Engineering an antibody Fv against an Immunity protein 40 domain

The surface covered by this antibody Fv combined short strands, the edges of helices and several loops, including an acidic C-terminal tail. It belonged to an Immunity protein 40 domain-containing protein from Parachlamydiales.

Target sequence: MIQSCIKKKILEKAVSLEKFGMNDLAWEKDAAVTLINSLMNDDIGILGGSVYKIDSNNFMPMYDNWSCNPDSKEVSKDFNFRSKTRALEYINKYPIYLDERILFSLVFTEDVD

Starting Fv: VH: QVQLVQSGAEVKKPGSSVKVSCKASGGFFGFGRLSWVRQAPGQGLEWMGWIKISSGKTNYAQKFQGRVIITADESSNTAYMELNSLKSEDTAVYYCAKQDYQPGPNGRFQPLGALGIWGQGTMVTVSS VL: DIVLTQTPLSLPVSLGDQASISCRSSQSILNIFGTYNLHWYLQKPGQSPKLLIYKVSNRLSGVPDRFSGSGSGTDFTLKISRVEAEDLGVYFCSQKSKKYLITFGAGTKLELK

The predicted pose of the binder on its target:
């Protein structure tokens, strides 16, 4: 569960994908990185994410995504750290060209209420 | 797929305590929350509380606050529910239940948000 | 407190009938991601509850397509297009909300006339 005044401000930076036919949220790079860092001490992991591009009124899945599933017998604390680290690596390395608006959706190990 | 196997039926006297175990095999025991849900004979389902397995943090339904203790041991893949100061109205089947995950189109696990994995139930009878 | 009210409490049918079960919440259960953690379970006599539909309308793998879920706001519905003998039992709706826990509806018994 994502909550707190600090997490609320980060969630307010989310872009709703509802007007593009998706019932989900996505973040621009800086907001996504800030969100993941704010969760680093939280008991939650990131199973992966997807990359989207917004071009005027067009929504484009980039088909780029990543997954991070637990290893056999990996304890959840280690997985939570590893999976957030993997997400940060992916997002920070993702190429964003001039004038592109790139968004990242995230899949957490906990469903959000 | 995670499977949950519970300890056997118990008969208890009023005023005593019961501790029911729930052992997981396969899958990802340490992720998400494990819930305890009870069902008195002929009645509906009643959520008692949950534990976030990795942290040990608990939330209890107000009705059970102060009488229920939920614990988990990630190293043995086992959760426990202890109910104290038993009364005859505590006679019920007690279930452990856990959030399920399913692979998505690209093999990534997705949380369902629902209690998709249930133990077989443990009958606890409280009688004089 | 969130209360789920199911109607009807008993639903007698003939095999092959359509069946419709209502679940109404005492307040909105929409979360910050624009989704509802509203789920449907079937419990057959002597068995544990089994998940059928999660997040309003998503069938669990192996659930026949004659089951469908719908709804928004406070009003949710489970429909069975053609009732078969294996569908008989007690149906529960359930919700998971923000920090206020899990609740179940009282159940709807689907039974033969």
């Amino acid at each position: 569960m994502i909550q707190s005044c600090i997490k609320k401000k980060i969630l307010e930076k989310a872009v709703s994908l509802e007007k593009f036919g998706m019932n989900d949220l996505a973040w621009e790079k800086d907001a996504a990185v800030t969100l993941i860092n704010s969760l680093m001490n939280d008991d939650i992991g990131i199973l992966g994410g997807s990359v989207y591009k917004i071009d005027s009124n067009n929504f484009m899945p980039m088909y780029d995504n990543w997954s991070c599933n637990p290893d056999s017998k990996e304890v959840s604390k280690d997985f939570n750290f590893r999976s957030k680290t993997r997400a940060l690596e992916y997002i920070n390395k993702y190429p964003i060209y001039l004038d592109e608006r790139i968004l990242f959706s995230l899949v957490f190990t906990e469903d959000v209420d | 797929q995670v499977q949950l196997v519970q300890s056997g039926a118990e008969v208890k006297k009023p005023g005593s305590s019961v501790k029911v175990s729930c052992k997981a095999s396969g899958g990802f025991f340490g992720f998400g929350r494990l819930s305890w849900v009870r069902q008195a004979p002929g009645q509906g389902l009643e959520w008692m509380g949950w534990i976030k397995i990795s942290s040990g943090k608990t939330n209890y339904a107000q009705k059970f606050q102060g009488r229920v203790i939920i614990t988990a041991d990630e190293s043995s893949n086992t959760a426990y529910m202890e109910l104290n100061s038993l009364k005859s109205e505590d006679t019920a089947v007690y279930y452990c239940a856990k959030q399920d995950y399913q692979p998505g189109p690209n093999g990534r696990f997705q949380p369902l948000g629902a209690l998709g994995i249930w133990g077989q139930g443990t009958m606890v009878t409280v009688s004089s | 407190d969130i209360v789920l009210t199911q109607t009807p409490l008993s639903l007698p049918v003939s095999l092959g009938d359509q069946a419709s079960i209502s679940c109404r919440s005492s307040q909105s259960i929409l979360n910050i991601f624009g989704t509802y953690n509203l789920h449907w379970y079937l419990q057959k006599p002597g068995q544990s509850p089994k998940l059928l539909i999660y997040k309003v309308s998503n069938r669990l793998s192996g659930v026949p397509d004659r089951f469908s879920g719908s709804g928004s706001g406070t009003d949710f519905t489970l429909k069975i297009s053609r009732v078969e003998a294996e569908d008989l039992g007690v149906y529960f709706c359930s919700q998971k909300s923000k920090k206020y826990l899990i609740t179940f509806g009282a159940g709807t018994k689907l039974e033969l006339k």

All structures and binding outcomes here came from computation, not experiment. Residues are numbered sequentially along each chain, without an antibody numbering scheme. Each trial began from the best design so far, called the parent.

Trial 1. Against the target, the heavy-chain p.Gly32Leu variant was predicted to perform far worse than the parent. Gly32, in CDR-H1, had only grazed target Glu110, and the variant could not be placed reliably. The position may have lacked room for a side chain, or needed the backbone freedom of glycine.

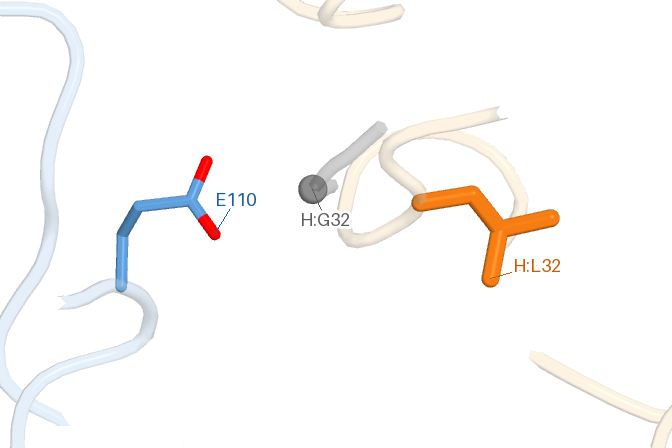
Heavy-chain p.Gly32Leu beside target Glu110, with the old side chain gray, the new one orange and the target blue. Each close-up shows one of several predicted models, with close polar atoms joined by dashes; a bond that most other predictions lack is treated as absent in the text.

Trial 2. The predicted affinity of the variant with heavy-chain p.Tyr101Phe and p.Gly113Pro came out about even with the parent's, and the parent was retained. In CDR-H3, Phe101 kept the tyrosine's packing against target Leu47 and Thr109 but, lacking a hydroxyl, lost its hydrogen bond to the Thr109 backbone. Pro113 gave up a faint contact with target Asp111. The hydroxyl seemed dispensable in this pairing.

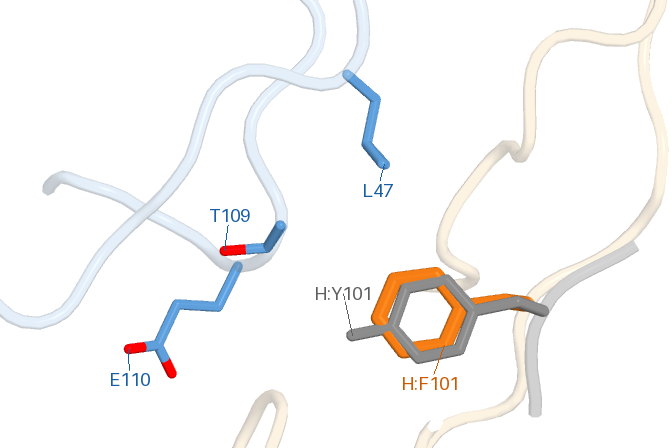
Heavy-chain p.Tyr101Phe with target Leu47, Thr109 and Glu110.

Trial 3. Heavy-chain p.Tyr101Asn with light-chain p.Ser97Thr amounted to a downgrade in modelled binding. Ser97 had made no lasting target contact, and the variant had no dependable binding geometry. Loss of the ring against target Leu47 and Thr109 was a plausible cause, although the two substitutions were not separated.

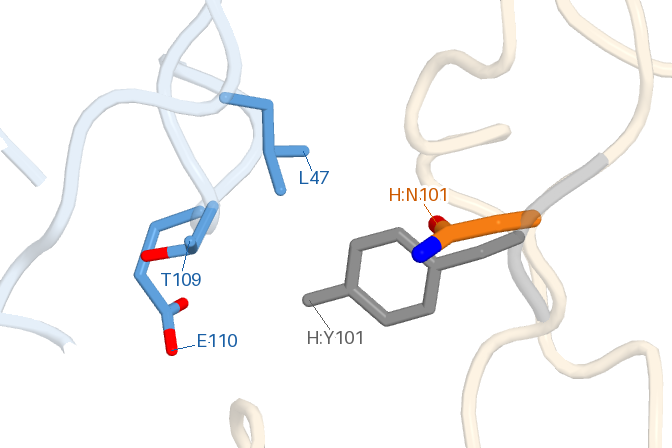
Heavy-chain p.Tyr101Asn, laid onto the earlier design's pose, with target Leu47, Thr109 and Glu110.

Trial 4. Where heavy-chain p.Gly32Tyr was made, predicted affinity fell steeply. As with leucine, replacing the glycine beside target Glu110 left the complex uncertain. Similar results from aliphatic and aromatic residues suggested a constraint on space or loop shape.

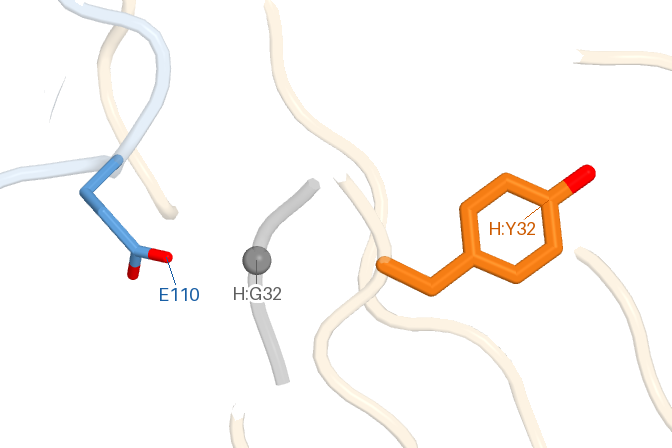
Heavy-chain p.Gly32Tyr, laid onto the earlier design's pose, near target Glu110.

Trial 5. The heavy-chain p.Tyr101Asp variant was computed to perform worse against the target than the parent. No trustworthy pose emerged. Aspartate removed the ring that had rested on target Leu47 and Thr109 and brought negative charge near target Glu110, both probably unfavorable.

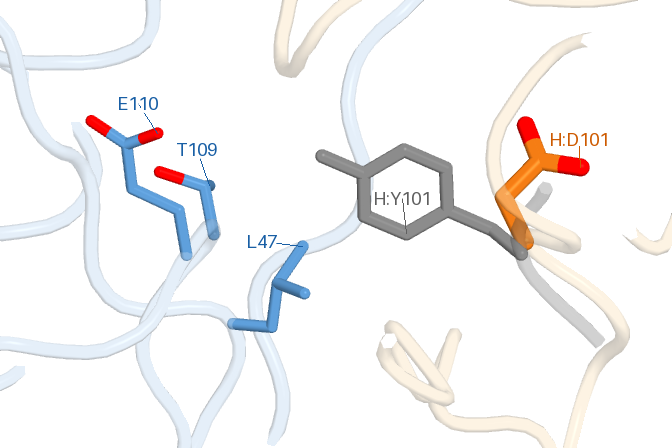
Heavy-chain p.Tyr101Asp with target Leu47, Thr109 and Glu110.

Trial 6. Set against the parent, the light-chain p.Asn37Leu variant came out ahead in predicted affinity and became the new parent. Asn37, in CDR-L1, had hydrogen-bonded to target Asp111, whereas leucine packed against it. Light-chain Lys98 also gained contact with target Asp113. Leucine may have cost less to strip of water, but the contacts did not clearly explain the gain.

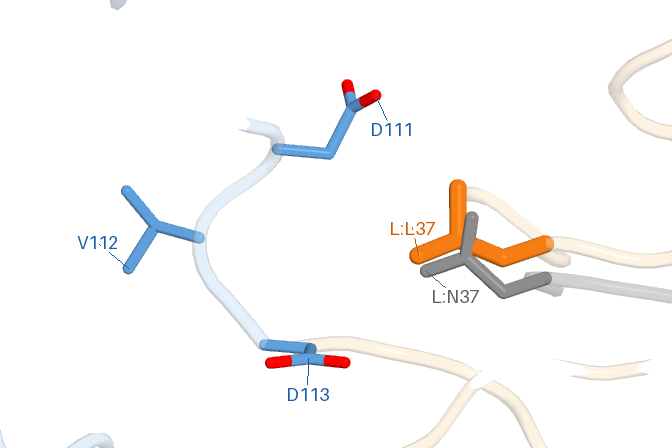
Light-chain p.Asn37Leu with target Asp111, Val112 and Asp113.

Trial 7. Heavy-chain p.Phe28Tyr was an upgrade to predicted binding and was carried forward. Phe28, in CDR-H1, had lain against target Pro70, Asp71 and Ser72. Tyrosine stayed on Pro70, packed against target Glu74 and Ser76, and hydrogen-bonded to the backbones of both. Its hydroxyl, able both to donate and to accept, probably anchored the ring to this stretch of the target.

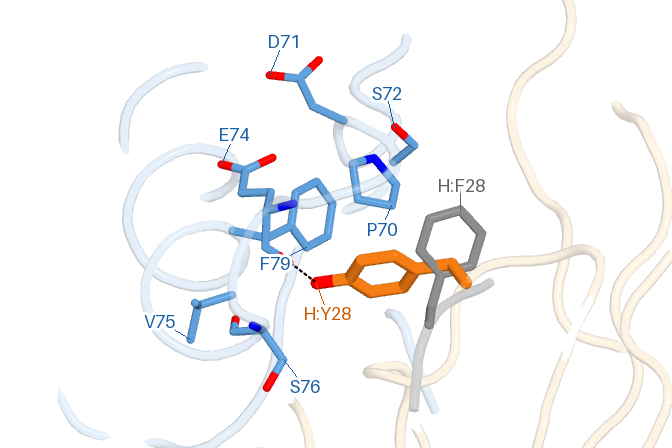
Heavy-chain p.Phe28Tyr among target residues including Pro70, Glu74 and Ser76.

Trial 8. Where heavy-chain p.Gly113Ala and light-chain p.Phe33Ser were made, modelled affinity dropped. Ala113, like the glycine, only brushed target Asp111. Phe33 had covered target Leu25, Trp27 and Val112, but the small, polar serine held no steady contact. Uncovering this hydrophobic patch offered the likelier explanation, though a cost from alanine could not be excluded.

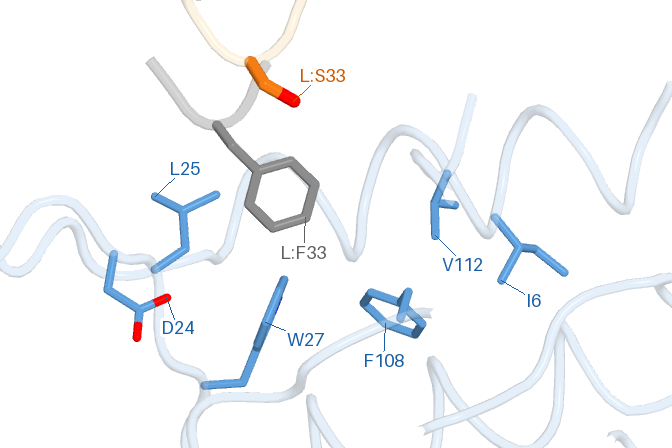
Light-chain p.Phe33Ser facing target residues including Leu25, Trp27, Phe108 and Val112.

Trial 9. Against the target, the variant with heavy-chain p.Tyr28Phe and p.Pro111Arg was predicted to perform far worse than the parent. Its placement was unreliable. The reversion removed the hydroxyl that bonded to target Glu74 and Ser76, while a long, charged arginine replaced a rigid proline resting on target Val107. The design from trial 6 had held a defined pose with Phe28, so arginine was the probable source of that uncertainty.

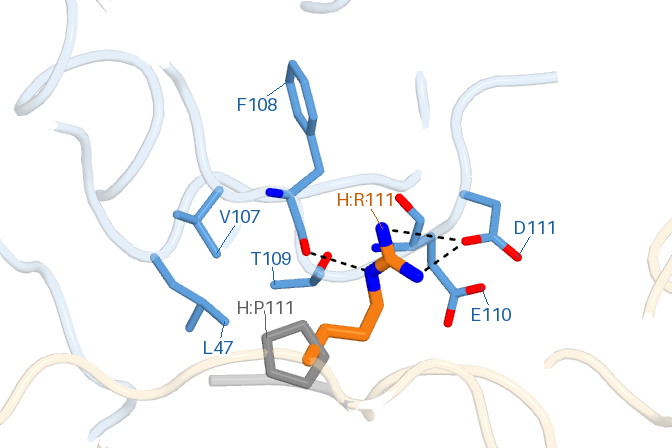
Heavy-chain p.Pro111Arg with target Leu47 and Val107 through Asp111.

Trial 10. The computed affinity of the variant with heavy-chain p.Ser54Asp and p.Ser55Lys came out far behind the parent's. In CDR-H2, Asp54 kept the serine's contact with target Ser76 and added a hydrogen bond, but sat close to the similarly charged target Asp43. Lys55 scarcely reached Asp43, to which Ser55 had hydrogen-bonded. Heavy-chain Lys52 also lost its bond to the Asp43 backbone and its salt bridge to target Glu110. Repulsion and added bulk may have jointly upset this polar network.

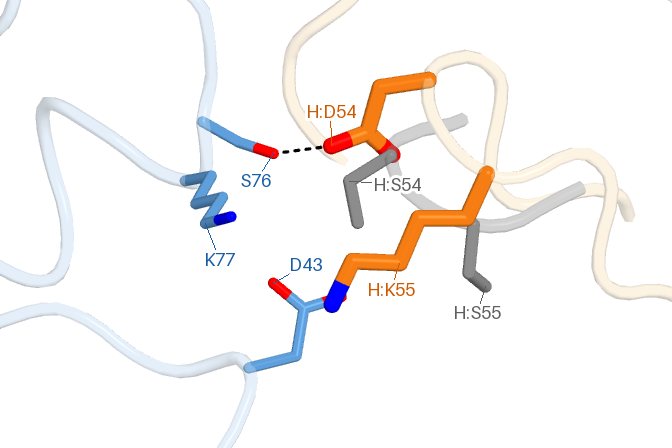
Heavy-chain p.Ser54Asp and p.Ser55Lys with target Asp43, Ser76 and Lys77, the old binder laid onto the new pose.

Trial 11. Light-chain p.Lys99Gly with p.Tyr100His counted as an upgrade to expected binding, and both were kept. Neither original CDR-L3 residue had engaged the target consistently. Now the Gly99 backbone hydrogen-bonded to target Asp113, while His100 lay against target Glu110 and bonded to the backbone of target Asp111. A flexible glycine and a smaller ring may together have let the loop fit the acidic tail, despite the loss of a positive charge.

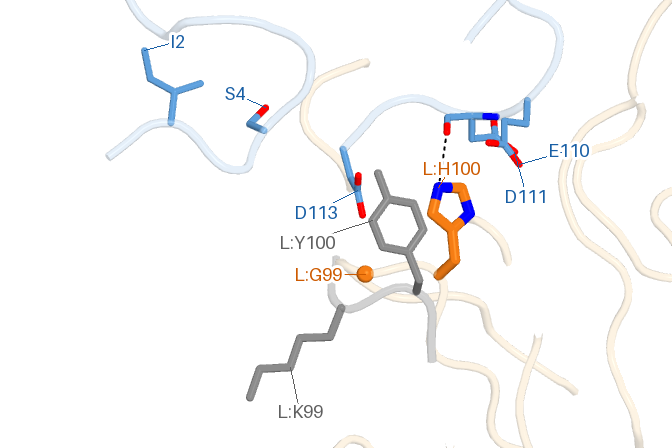
Light-chain p.Lys99Gly and p.Tyr100His with target Ile2, Ser4, Glu110, Asp111 and Asp113.

Trial 12. Where heavy-chain p.Arg108Ile and light-chain p.Ile32Leu were made, predicted affinity was roughly preserved, and neither was adopted. Arg108 had touched target Ser67 and hydrogen-bonded to the backbones of target Gly49 and Trp66. Isoleucine instead packed against target Leu47, Gly48, Gly49 and Val107. Leu32 kept contact with target Leu11 but lost target Asp113. New nonpolar packing may have offset the lost hydrogen bonds.

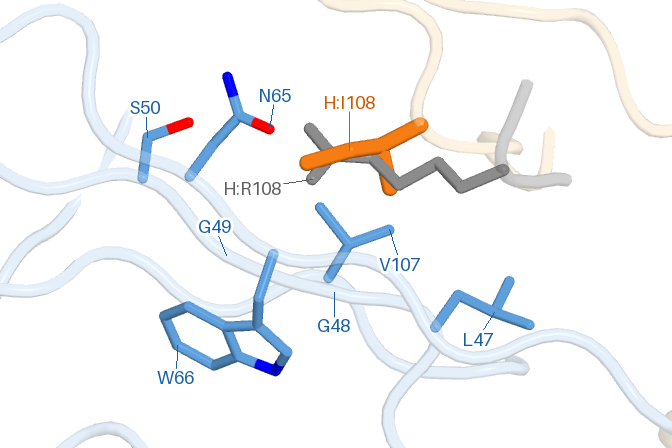
Heavy-chain p.Arg108Ile over target residues including Leu47, Gly48, Gly49, Trp66 and Val107.

Trial 13. The variant with light-chain p.Ile32Leu alone was modelled to perform on par with the parent, which stayed in place. Leucine again kept the contact with target Leu11 and lost that with target Asp113. Either aliphatic residue apparently served, implying that heavy-chain p.Arg108Ile had also been roughly neutral.

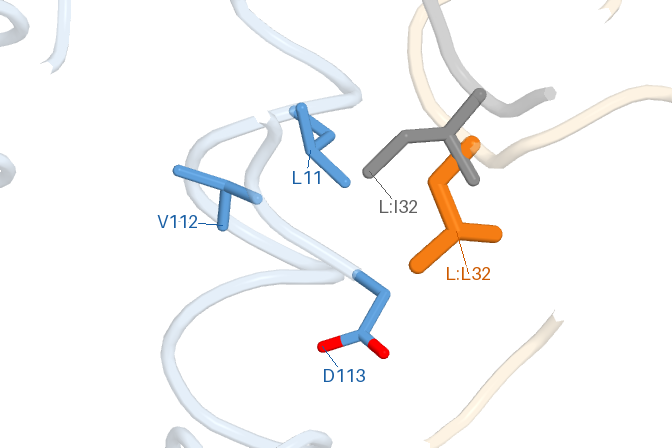
Light-chain p.Ile32Leu with target Leu11, Val112 and Asp113.

Trial 14. The expected affinity of the light-chain p.Lys98Val variant came out about even with the parent's, and the substitution was not retained. Both lysine and valine merely skimmed target Asp113, so the charge at this position probably contributed little.

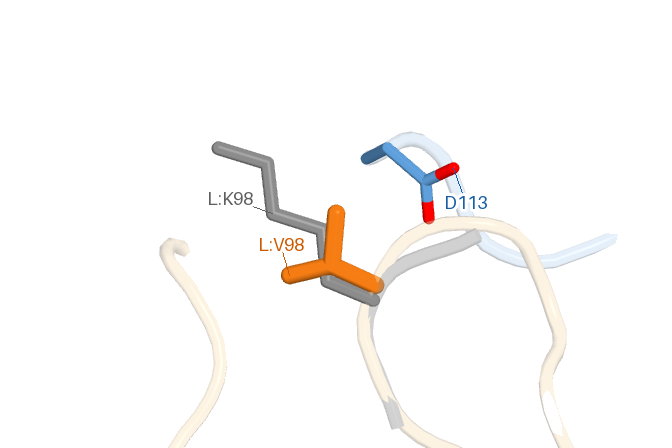
Light-chain p.Lys98Val beside target Asp113.

Trial 15. Heavy-chain p.Gly107Pro was a large downgrade to predicted binding. The Gly107 backbone had hydrogen-bonded to target Asn69, whereas proline rested against target Leu47 and Ser67. The Fv shifted on the target, and heavy-chain Tyr28 lost its packing against target Ser76, while heavy-chain Glu74 lost contacts with target Val75 and the Ser76 backbone. Proline has no amide hydrogen and restricts backbone angles, so it probably reshaped CDR-H3.

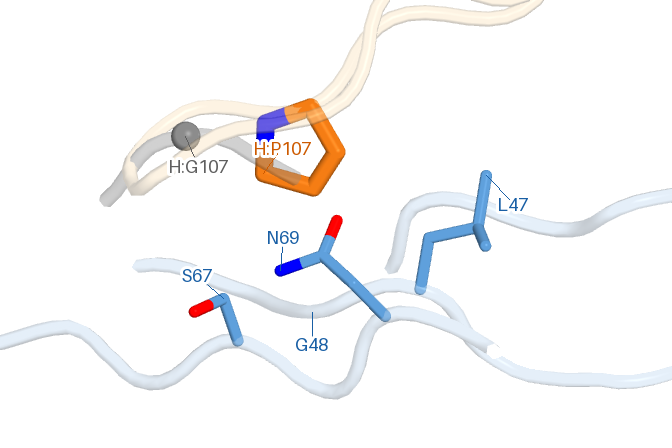
Heavy-chain p.Gly107Pro with target Leu47, Gly48, Ser67 and Asn69, the old binder laid onto the new pose.

The best design was that of trial 11, carrying heavy-chain p.Phe28Tyr and light-chain p.Asn37Leu, p.Lys99Gly and p.Tyr100His. Its predicted binding was far better than that of the starting Fv, and its interface was modelled with confidence.

Final Fv: VH: QVQLVQSGAEVKKPGSSVKVSCKASGGYFGFGRLSWVRQAPGQGLEWMGWIKISSGKTNYAQKFQGRVIITADESSNTAYMELNSLKSEDTAVYYCAKQDYQPGPNGRFQPLGALGIWGQGTMVTVSS VL: DIVLTQTPLSLPVSLGDQASISCRSSQSILNIFGTYLLHWYLQKPGQSPKLLIYKVSNRLSGVPDRFSGSGSGTDFTLKISRVEAEDLGVYFCSQKSKGHLITFGAGTKLELK

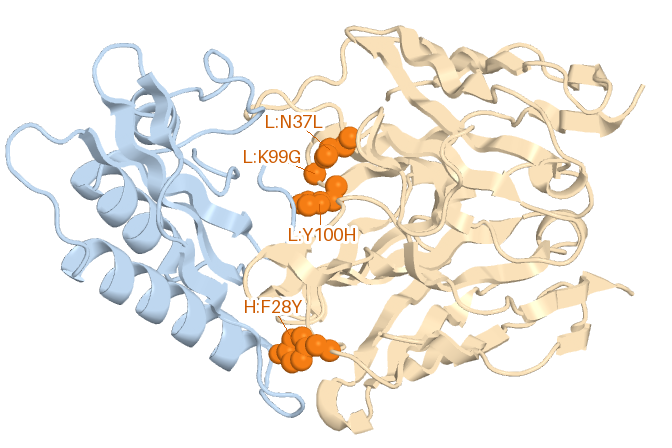
The final complex, with the target pale blue, the binder pale orange and side chains that differ from the start as orange spheres.

Overall, the predictions favored aromatic residues on the target's nonpolar patches. In the final model, heavy-chain Phe31 and Phe109 covered target Leu47 and Pro70, and light-chain Phe33 covered target Leu25, Trp27 and Phe108. Heavy-chain position 28 did better with tyrosine, which added bonds to the target backbone, whereas either tyrosine or phenylalanine appeared adequate at heavy-chain position 101.

Along the acidic tail, the favored design paired heavy-chain Arg33 and Lys52 with target Glu110, and light-chain Lys55 and Lys96 with target Asp111. The predicted gains there came with packing by light-chain Leu37 and backbone hydrogen bonds involving the light-chain Gly99 and His100 pair. Heavy-chain position 108 and light-chain positions 32 and 98 tolerated the aliphatic replacements tried.

The predictions disfavored bulk at heavy-chain Gly32, proline at heavy-chain Gly107 and short polar residues at heavy-chain Tyr101. On the less direct evidence of paired substitutions, they also favored keeping the ring of light-chain Phe33, the proline at heavy-chain position 111 and the small, neutral heavy-chain Ser54 and Ser55 beside target Asp43.